Mutating a Minibinder Against a Winged Helix-Turn-Helix Regulator

The target is a winged helix-turn-helix transcriptional regulator from the Terrabacteria group, possibly a single domain of it.

Target sequence: MDLKLKEIKDAFLLQLYEISKLKMVGYIASFIQGEDAFLLRLYLNNEMNPKQLAEELNITKGRVTALINSLKRKNYINISPNNLDKRSIIISLNDNGKNYLEEKLDVSNKYFDNVFTVLGEEDATNLLNTIKRVLIKIKEASL

Starting binder sequence: MTKKQKKAKAFLEFPYFLDALFKLVRYEIESKDLDDDKIIRMTKEVAKELEKFIDAVEDYQNA

Co-folded model of the target and the binder:
Amino acid sequence: MDLKLKEIKDAFLLQLYEISKLKMVGYIASFIQGEDAFLLRLYLNNEMNPKQLAEELNITKGRVTALINSLKRKNYINISPNNLDKRSIIISLNDNGKNYLEEKLDVSNKYFDNVFTVLGEEDATNLLNTIKRVLIKIKEASL
Amino acid sequence: MTKKQKKAKAFLEFPYFLDALFKLVRYEIESKDLDDDKIIRMTKEVAKELEKFIDAVEDYQNA
Repeated sequence: MDLKLKEIKDAFLLQLYEISKLKMVGYIASFIQGEDAFLLRLYLNNEMNPKQLAEELNITKGRVTALINSLKRKNYINISPNNLDKRSIIISLNDNGKNYLEEKLDVSNKYFDNVFTVLGEEDATNLLNTIKRVLIKIKEASL
Repeated sequence: MTKKQKKAKAFLEFPYFLDALFKLVRYEIESKDLDDDKIIRMTKEVAKELEKFIDAVEDYQNA
């Protein structure tokens, strides 16, 4: 790698590091951990049992039980018996849980809207075009 | 899945991609001794999560 390209790479990594500290990034990251991740899996799959949730979230059964108890107390989920297996339960979102999650998704979208508003058309277009070229090059390099 | 659910799936896959990307960035910036094999593994994870995100976006756009 030539010296100029190395300098650009180093500067780029430092900017990504600063971007990683943004409040917006922390907010978006909350969807992959804890209660929000649990609710999002139910939103996508409509109904799940505790085994499926443990597998999807890569957490212990005890952690799933703790999340179920917390989310039931918050009135975000419904728990039903499994008619085919009385030792298992079926978990789904209720209207409160759905509304809570959809509001959080809307806040995430507003963060993106604000970013593109600040960038303006020229910078937003340049960013989009650069990302498209990066995706093409990554696929061609078989990464 | 409904169109709303497909959009939410894309919103789910994006933070997984960001998490993989920022873990790699933090490793390269903060580590005293960089391990080339670890960088390769982390880069492959970034690429895997990016592909999942791209697939989710395409599924939403085709809904």

All structures here are computed, and every effect on binding is a prediction drawn from them rather than a measurement.

The first trial makes the mutation D19N, which seems to leave predicted affinity intact. Asp19, in the binder's first helix, rests against target Ile32, and asparagine does the same. The two side chains are nearly identical in shape, and a hydrocarbon neighbor has no use for a charge. The starting design remains the parent sequence, on which the next mutation is made.

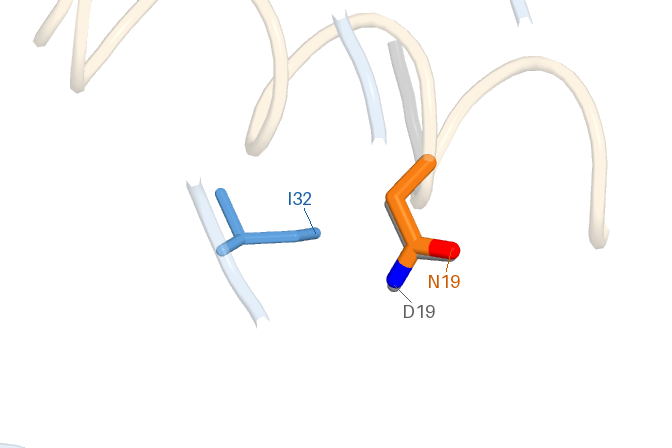
D19N beside target Ile32, with the old side chain in gray, the new one in orange and the target's residues in blue. In every panel, a dashed line is a polar contact in that particular model; some don't hold up in repeat predictions, and the text doesn't count them.

The thing to know about I29L, in the second trial, is that it is predicted to strengthen the interaction with the target. Binder Ile29, farther along the first helix, lies against target Leu14 and Tyr17. Leucine keeps those contacts and also reaches target Leu13. Moving the branch one carbon out from the backbone probably fits this hydrophobic patch better, and leucine is also more at home in a helix. I29L enters the parent sequence.

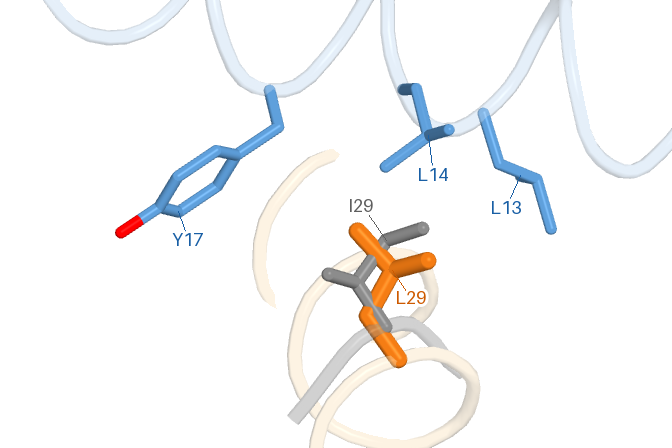
I29L with target Leu13, Leu14 and Tyr17.

What E28L produces in the third trial is weaker predicted binding. Binder Glu28 forms a salt bridge with target Lys9 while leaning on target Leu13. Leucine preserves the nonpolar contact but cannot pair with the lysine, and binder Val25 also loses touch with target Leu13. The added hydrophobicity apparently does not repay the lost charge pair, so Glu28 stays.

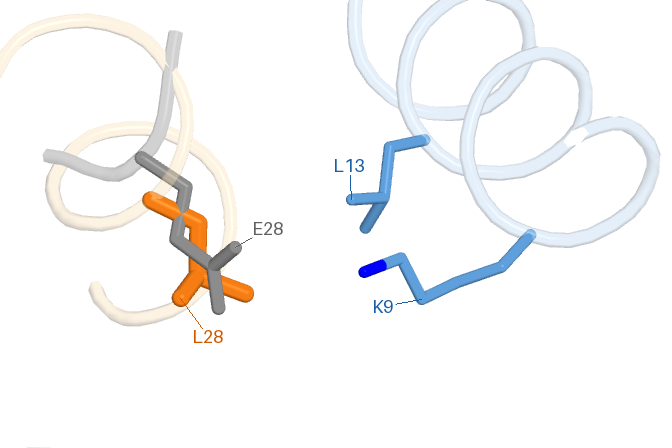
E28L with target Lys9 and Leu13.

The fourth trial models L18M against the target and predicts a loss in affinity. Leu18, midway along the binder's first helix, only grazes target Val25, whereas methionine settles against target Val25, Ile28 and Ala29. The contacts do not explain the loss, though ordering a long, flexible side chain may cost more than it returns. Leu18 is retained.

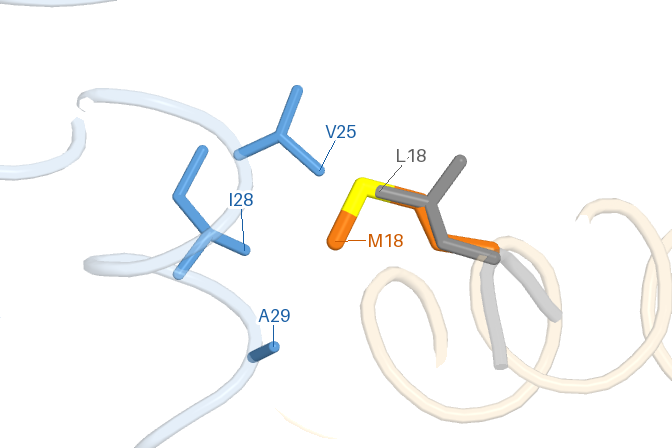
L18M with target Val25, Ile28 and Ala29.

The fifth trial combines A8F and E28R, and against the parent sequence the pair likely loses on predicted binding by a wide margin. Before the change, binder Ala8 sits against target Tyr43 and binder Glu28 pairs with target Lys9. Afterward the binder cannot be placed reliably, so there are no new contacts to read. A phenyl ring may be too large for the space around alanine, and arginine would bring a positive charge toward the lysine. Either could be responsible, and neither is kept.

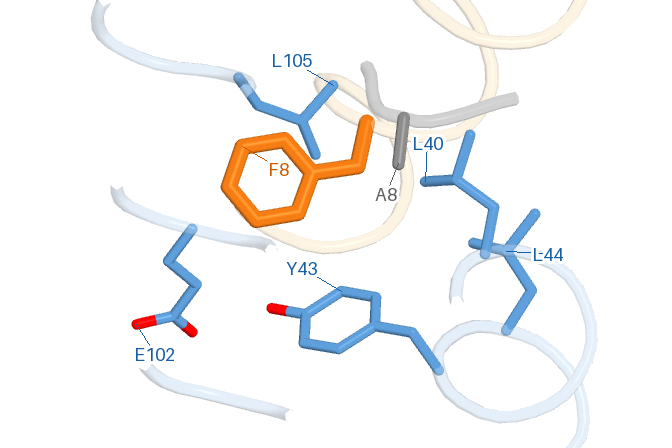
A8F with target Leu40, Tyr43, Leu44, Glu102 and Leu105.

In the sixth trial, F14I seems to diminish predicted affinity. The ring of binder Phe14 meets target Ile28 and Phe112. Isoleucine merely brushes the former and loses the latter, which suggests that this site needs the reach of an aromatic ring. Elsewhere, binder Lys4 gains a salt bridge to target Glu102, while binder Leu12 comes away from target Arg41. The parent sequence keeps Phe14.

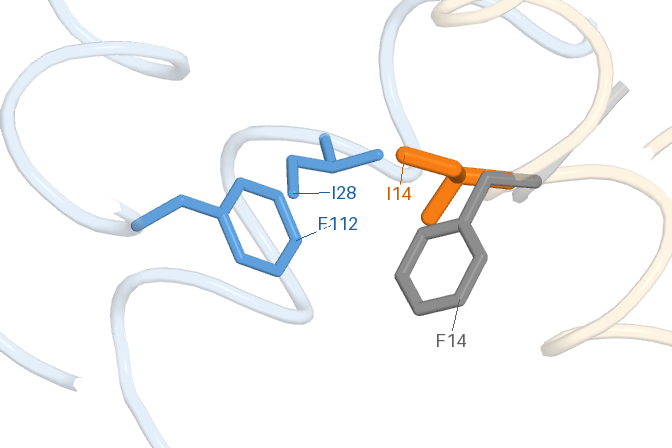
F14I with target Ile28 and Phe112.

The point to note about L34E, in the seventh trial, is that it is expected to leave the interaction with the target much as it was. Position 34 lies in the loop between the binder's helices, and neither leucine nor glutamate makes a lasting contact with the target. That presumably explains why so sharp a change in chemistry matters so little. The mutation is not adopted.

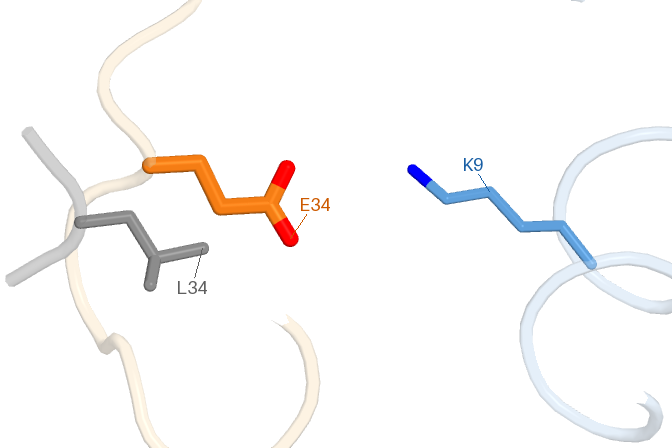
L34E with target Lys9.

What L18M and E28L produce together, in the eighth trial, is weaker predicted binding. Binder Met18 again lies against target Val25, Ile28 and Ala29, while binder Leu28 lacks the salt bridge to target Lys9 and only skims target Leu13. Binder Arg26 and Glu30 pick up contacts with target Tyr17, including a hydrogen bond from the glutamate, but binder Phe14 parts from target Ile28. Each mutation was unfavorable alone, and combining them offers no rescue. The parent sequence is unchanged.

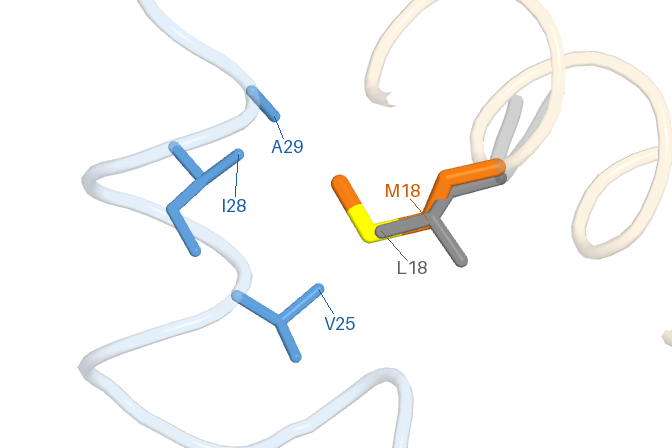
L18M with target Val25, Ile28 and Ala29.

Variant P15V, modeled against the target in the ninth trial, shows a gain in predicted affinity. Binder Pro15 touches target Ile28 and Ile32, and so does valine. The differences appear in the neighbors: binder Phe11 gains target Ile28 and Phe31 while leaving target Asn109, and binder Phe14 releases target Ile28. Proline cannot donate a backbone hydrogen bond, so replacing it may let the first helix become more regular and seat Phe11 among more hydrophobic partners. P15V joins I29L in the parent sequence.

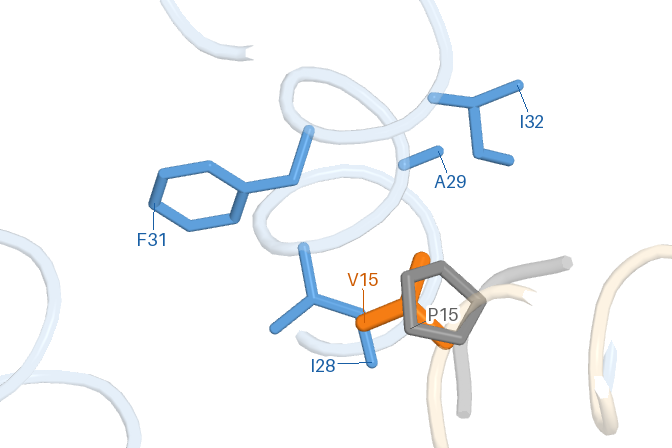
P15V with target Ile28, Ala29, Phe31 and Ile32.

The tenth trial pairs L18Y with F22L, and the variant likely falls behind the parent sequence in predicted binding. Binder Leu18 has only a glancing contact with target Ile28, while tyrosine rests on target Val25. One helical turn away, binder Phe22 covers target Ile19, Ser20 and Val25, but leucine reaches only Ser20. Binder Val15 also gains target Phe31. The reduced coverage at position 22 is a plausible cause, though this trial cannot separate the mutations. Both are discarded.

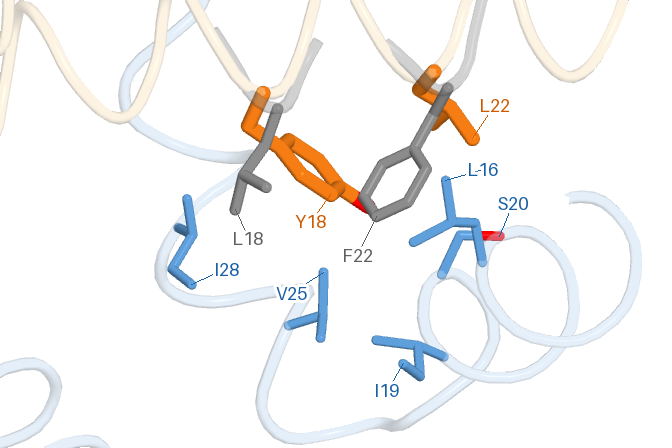
L18Y and F22L with target Leu16, Ile19, Ser20, Val25 and Ile28.

Together, F14T and R26N seem to lower predicted affinity in the eleventh trial. Binder Phe14 lies against target Phe112, a contact that the small, polar threonine cannot maintain. Position 26 is marginal either way, with arginine grazing target Ser20 and asparagine grazing target Tyr17. Given the result for F14I, losing the ring is the likelier explanation, although R26N may contribute. Neither is carried forward.

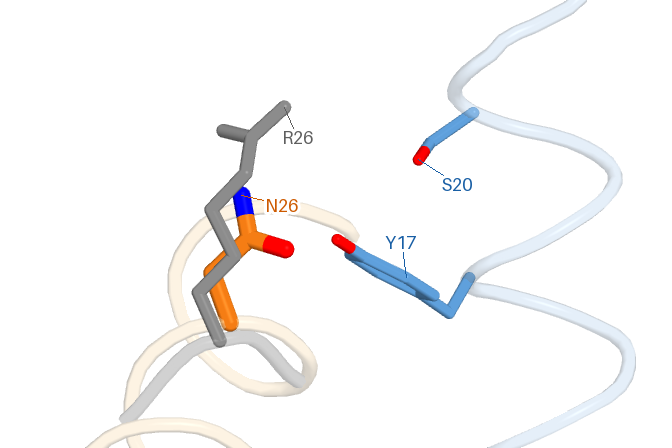
R26N with target Tyr17 and Ser20.

The thing to know about F11N, in the twelfth trial, is that it is predicted to weaken the interaction with the target greatly. Binder Phe11 nestles among target Ile28, Phe31, Leu105 and Ser108, which come from distant parts of the target chain. Asparagine keeps only a faint contact with target Leu105. A short amide probably leaves this mostly nonpolar pocket unfilled, and the size of the loss marks Phe11 as an anchor. It stays in the parent sequence.

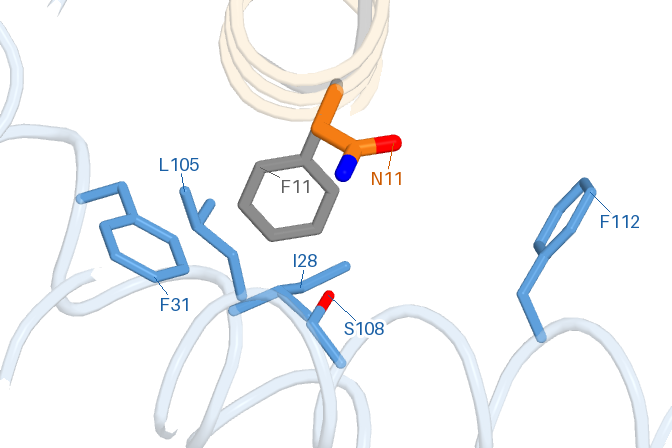
F11N with target Ile28, Phe31, Leu105, Ser108 and Phe112.

What Y16E produces in the thirteenth trial is essentially unaltered predicted binding. Binder Tyr16 lies along target Arg41 and hydrogen bonds to it, and glutamate replaces this arrangement with a salt bridge to the same arginine. The exchange appears even, perhaps because water competes with either polar interaction. The parent sequence retains the tyrosine.

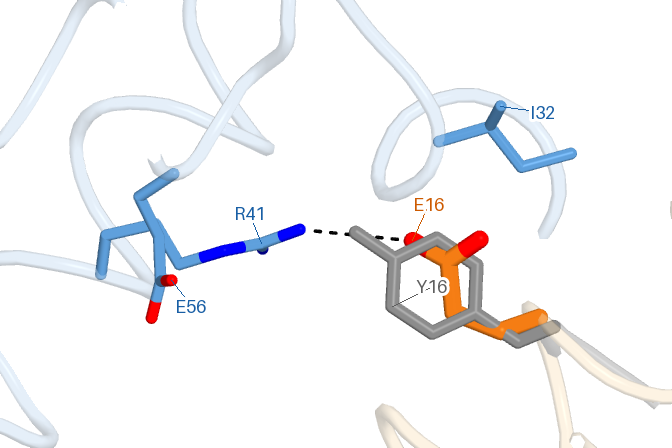
Y16E with target Ile32, Arg41 and Glu56.

Variant E30R, modeled in the fourteenth trial, shows no appreciable change in predicted affinity. Glu30, near the end of the binder's first helix, makes only passing contact with target Tyr17, and arginine does likewise. With neither side chain engaging the ring closely, the sign of the charge seems to matter little. E30R is set aside.

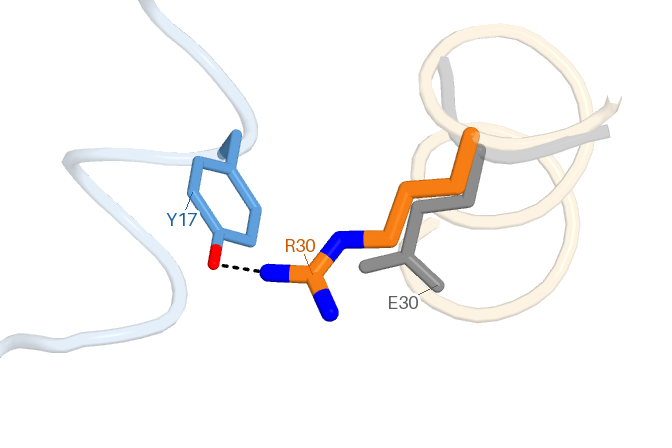
E30R with target Tyr17.

Against the parent sequence, F22L alone likely loses on predicted binding in the fifteenth trial. Binder Leu22 again keeps target Ser20 but gives up target Ile19 and Val25. Contacts form elsewhere, between binder Phe14 and target Ile28 and from second-helix Lys44 and Ala47 to target Leu143 and Ile138, respectively, but they evidently do not compensate. F22L is thus unfavorable without L18Y, probably because leucine cannot span the surface that the ring covers. Phe22 remains.

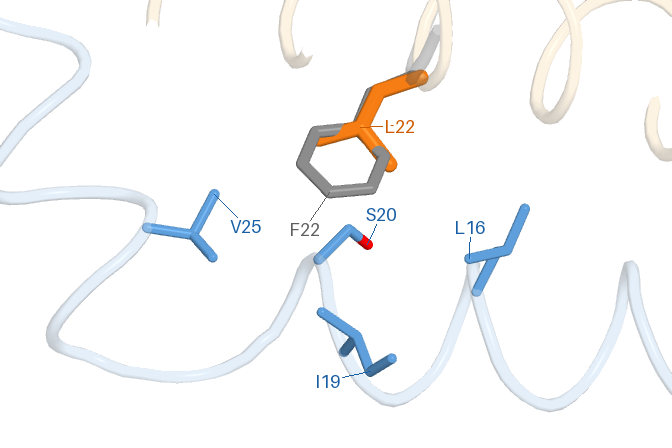
F22L with target Leu16, Ile19, Ser20 and Val25.

In the sixteenth trial, Q5H seems to reduce predicted affinity. Gln5, near the binder's amino terminus, rests against target Tyr43 and hydrogen bonds to both its backbone and target Asn46. Histidine preserves the interactions with Tyr43 but loses the bond to Asn46. The flexible glutamine, with a donor and an acceptor at its tip, appears better able to bridge these partners, and it is kept.

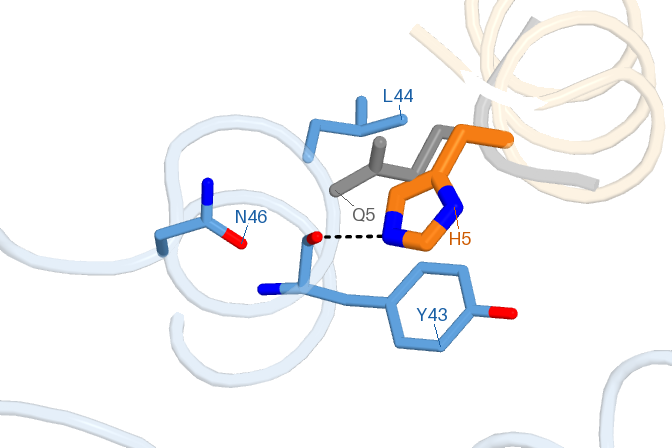
Q5H with target Tyr43, Leu44 and Asn46.

The point about K7N, in the seventeenth trial, is that it is expected to leave the interaction with the target about the same. Binder Lys7 just reaches target Asn109, and the shorter asparagine has no persistent partner on the target. So light a contact probably contributes little. The parent sequence keeps its lysine.

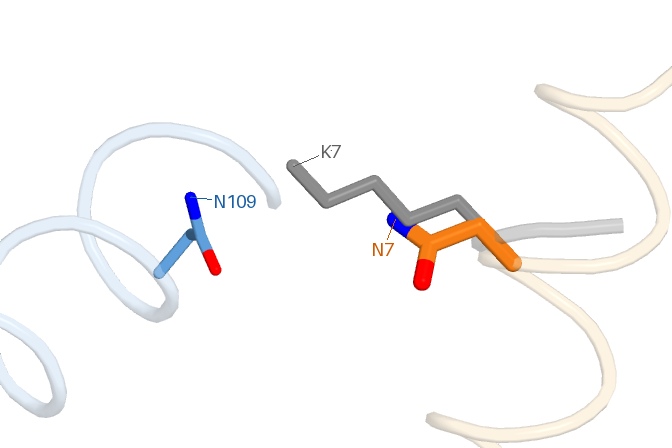
K7N with target Asn109.

What Y16L and E30F produce together, in the eighteenth trial, is tighter predicted binding. Binder Leu16 gives up the tyrosine's hydrogen bond to target Arg41 and hardly touches that residue. Binder Phe30 lies against target Tyr17, which glutamate only brushed, and binder Val15 gains target Phe31. The new contact between aromatic rings is an appealing explanation, but neither mutation is tested alone, so the gain belongs to the pair. Both are adopted.

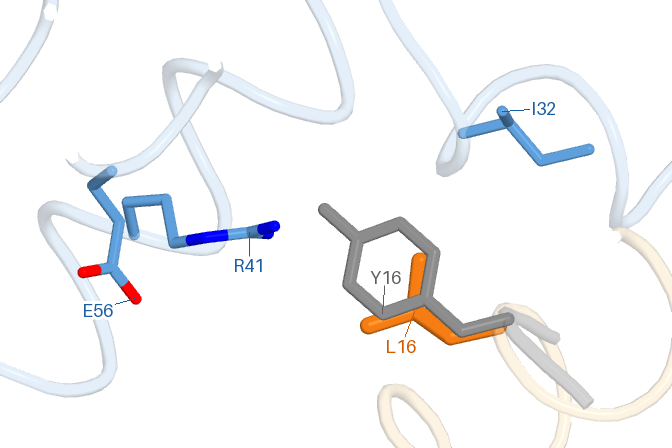
Y16L with target Ile32, Arg41 and Glu56.

The best design overall carries P15V, Y16L, I29L and E30F. It is predicted to bind far better than the starting design, and its interface is modeled with confidence.

Final binder sequence: MTKKQKKAKAFLEFVLFLDALFKLVRYELFSKDLDDDKIIRMTKEVAKELEKFIDAVEDYQNA

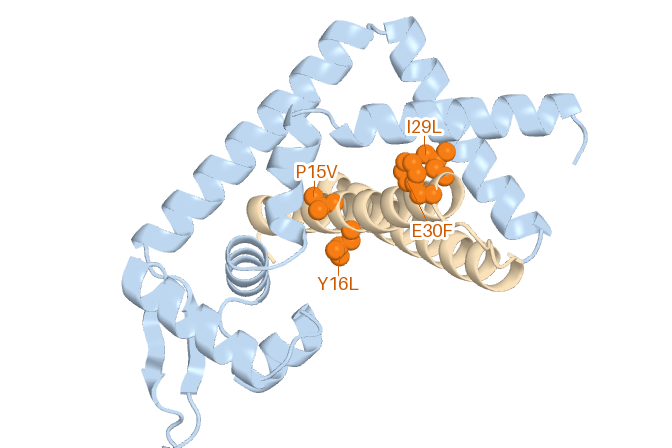
The whole final complex, with the target in pale blue, the binder in pale orange and the side chains that differ from the start as orange spheres.

For this target, the predictions favor a binder whose first helix presents a long hydrophobic face. Its key aromatic residues are Phe11, in the pocket around target Ile28, Phe31 and Leu105; Phe14, against target Phe112; and Phe22, across target Ile19, Ser20 and Val25. Valine is preferred to proline at binder position 15, and leucine to isoleucine at position 29, beside target Leu13, Leu14 and Tyr17. Phe30 is favored in combination with Leu16. The second helix adds contacts near the target's carboxyl terminus, but their value is untested.

The predictions also favor a polar partner toward each end of this face: binder Gln5 for target Tyr43 and Asn46, and binder Glu28 for target Lys9. Binder positions 7, 16, 19 and 34 tolerate the substitutions tried. The changes to avoid are smaller side chains at positions 11, 14 and 22, loss of the acid at 28, histidine at 5, methionine at 18 despite its wider contact, and the combination of a bulky ring at 8 with a positive charge at 28.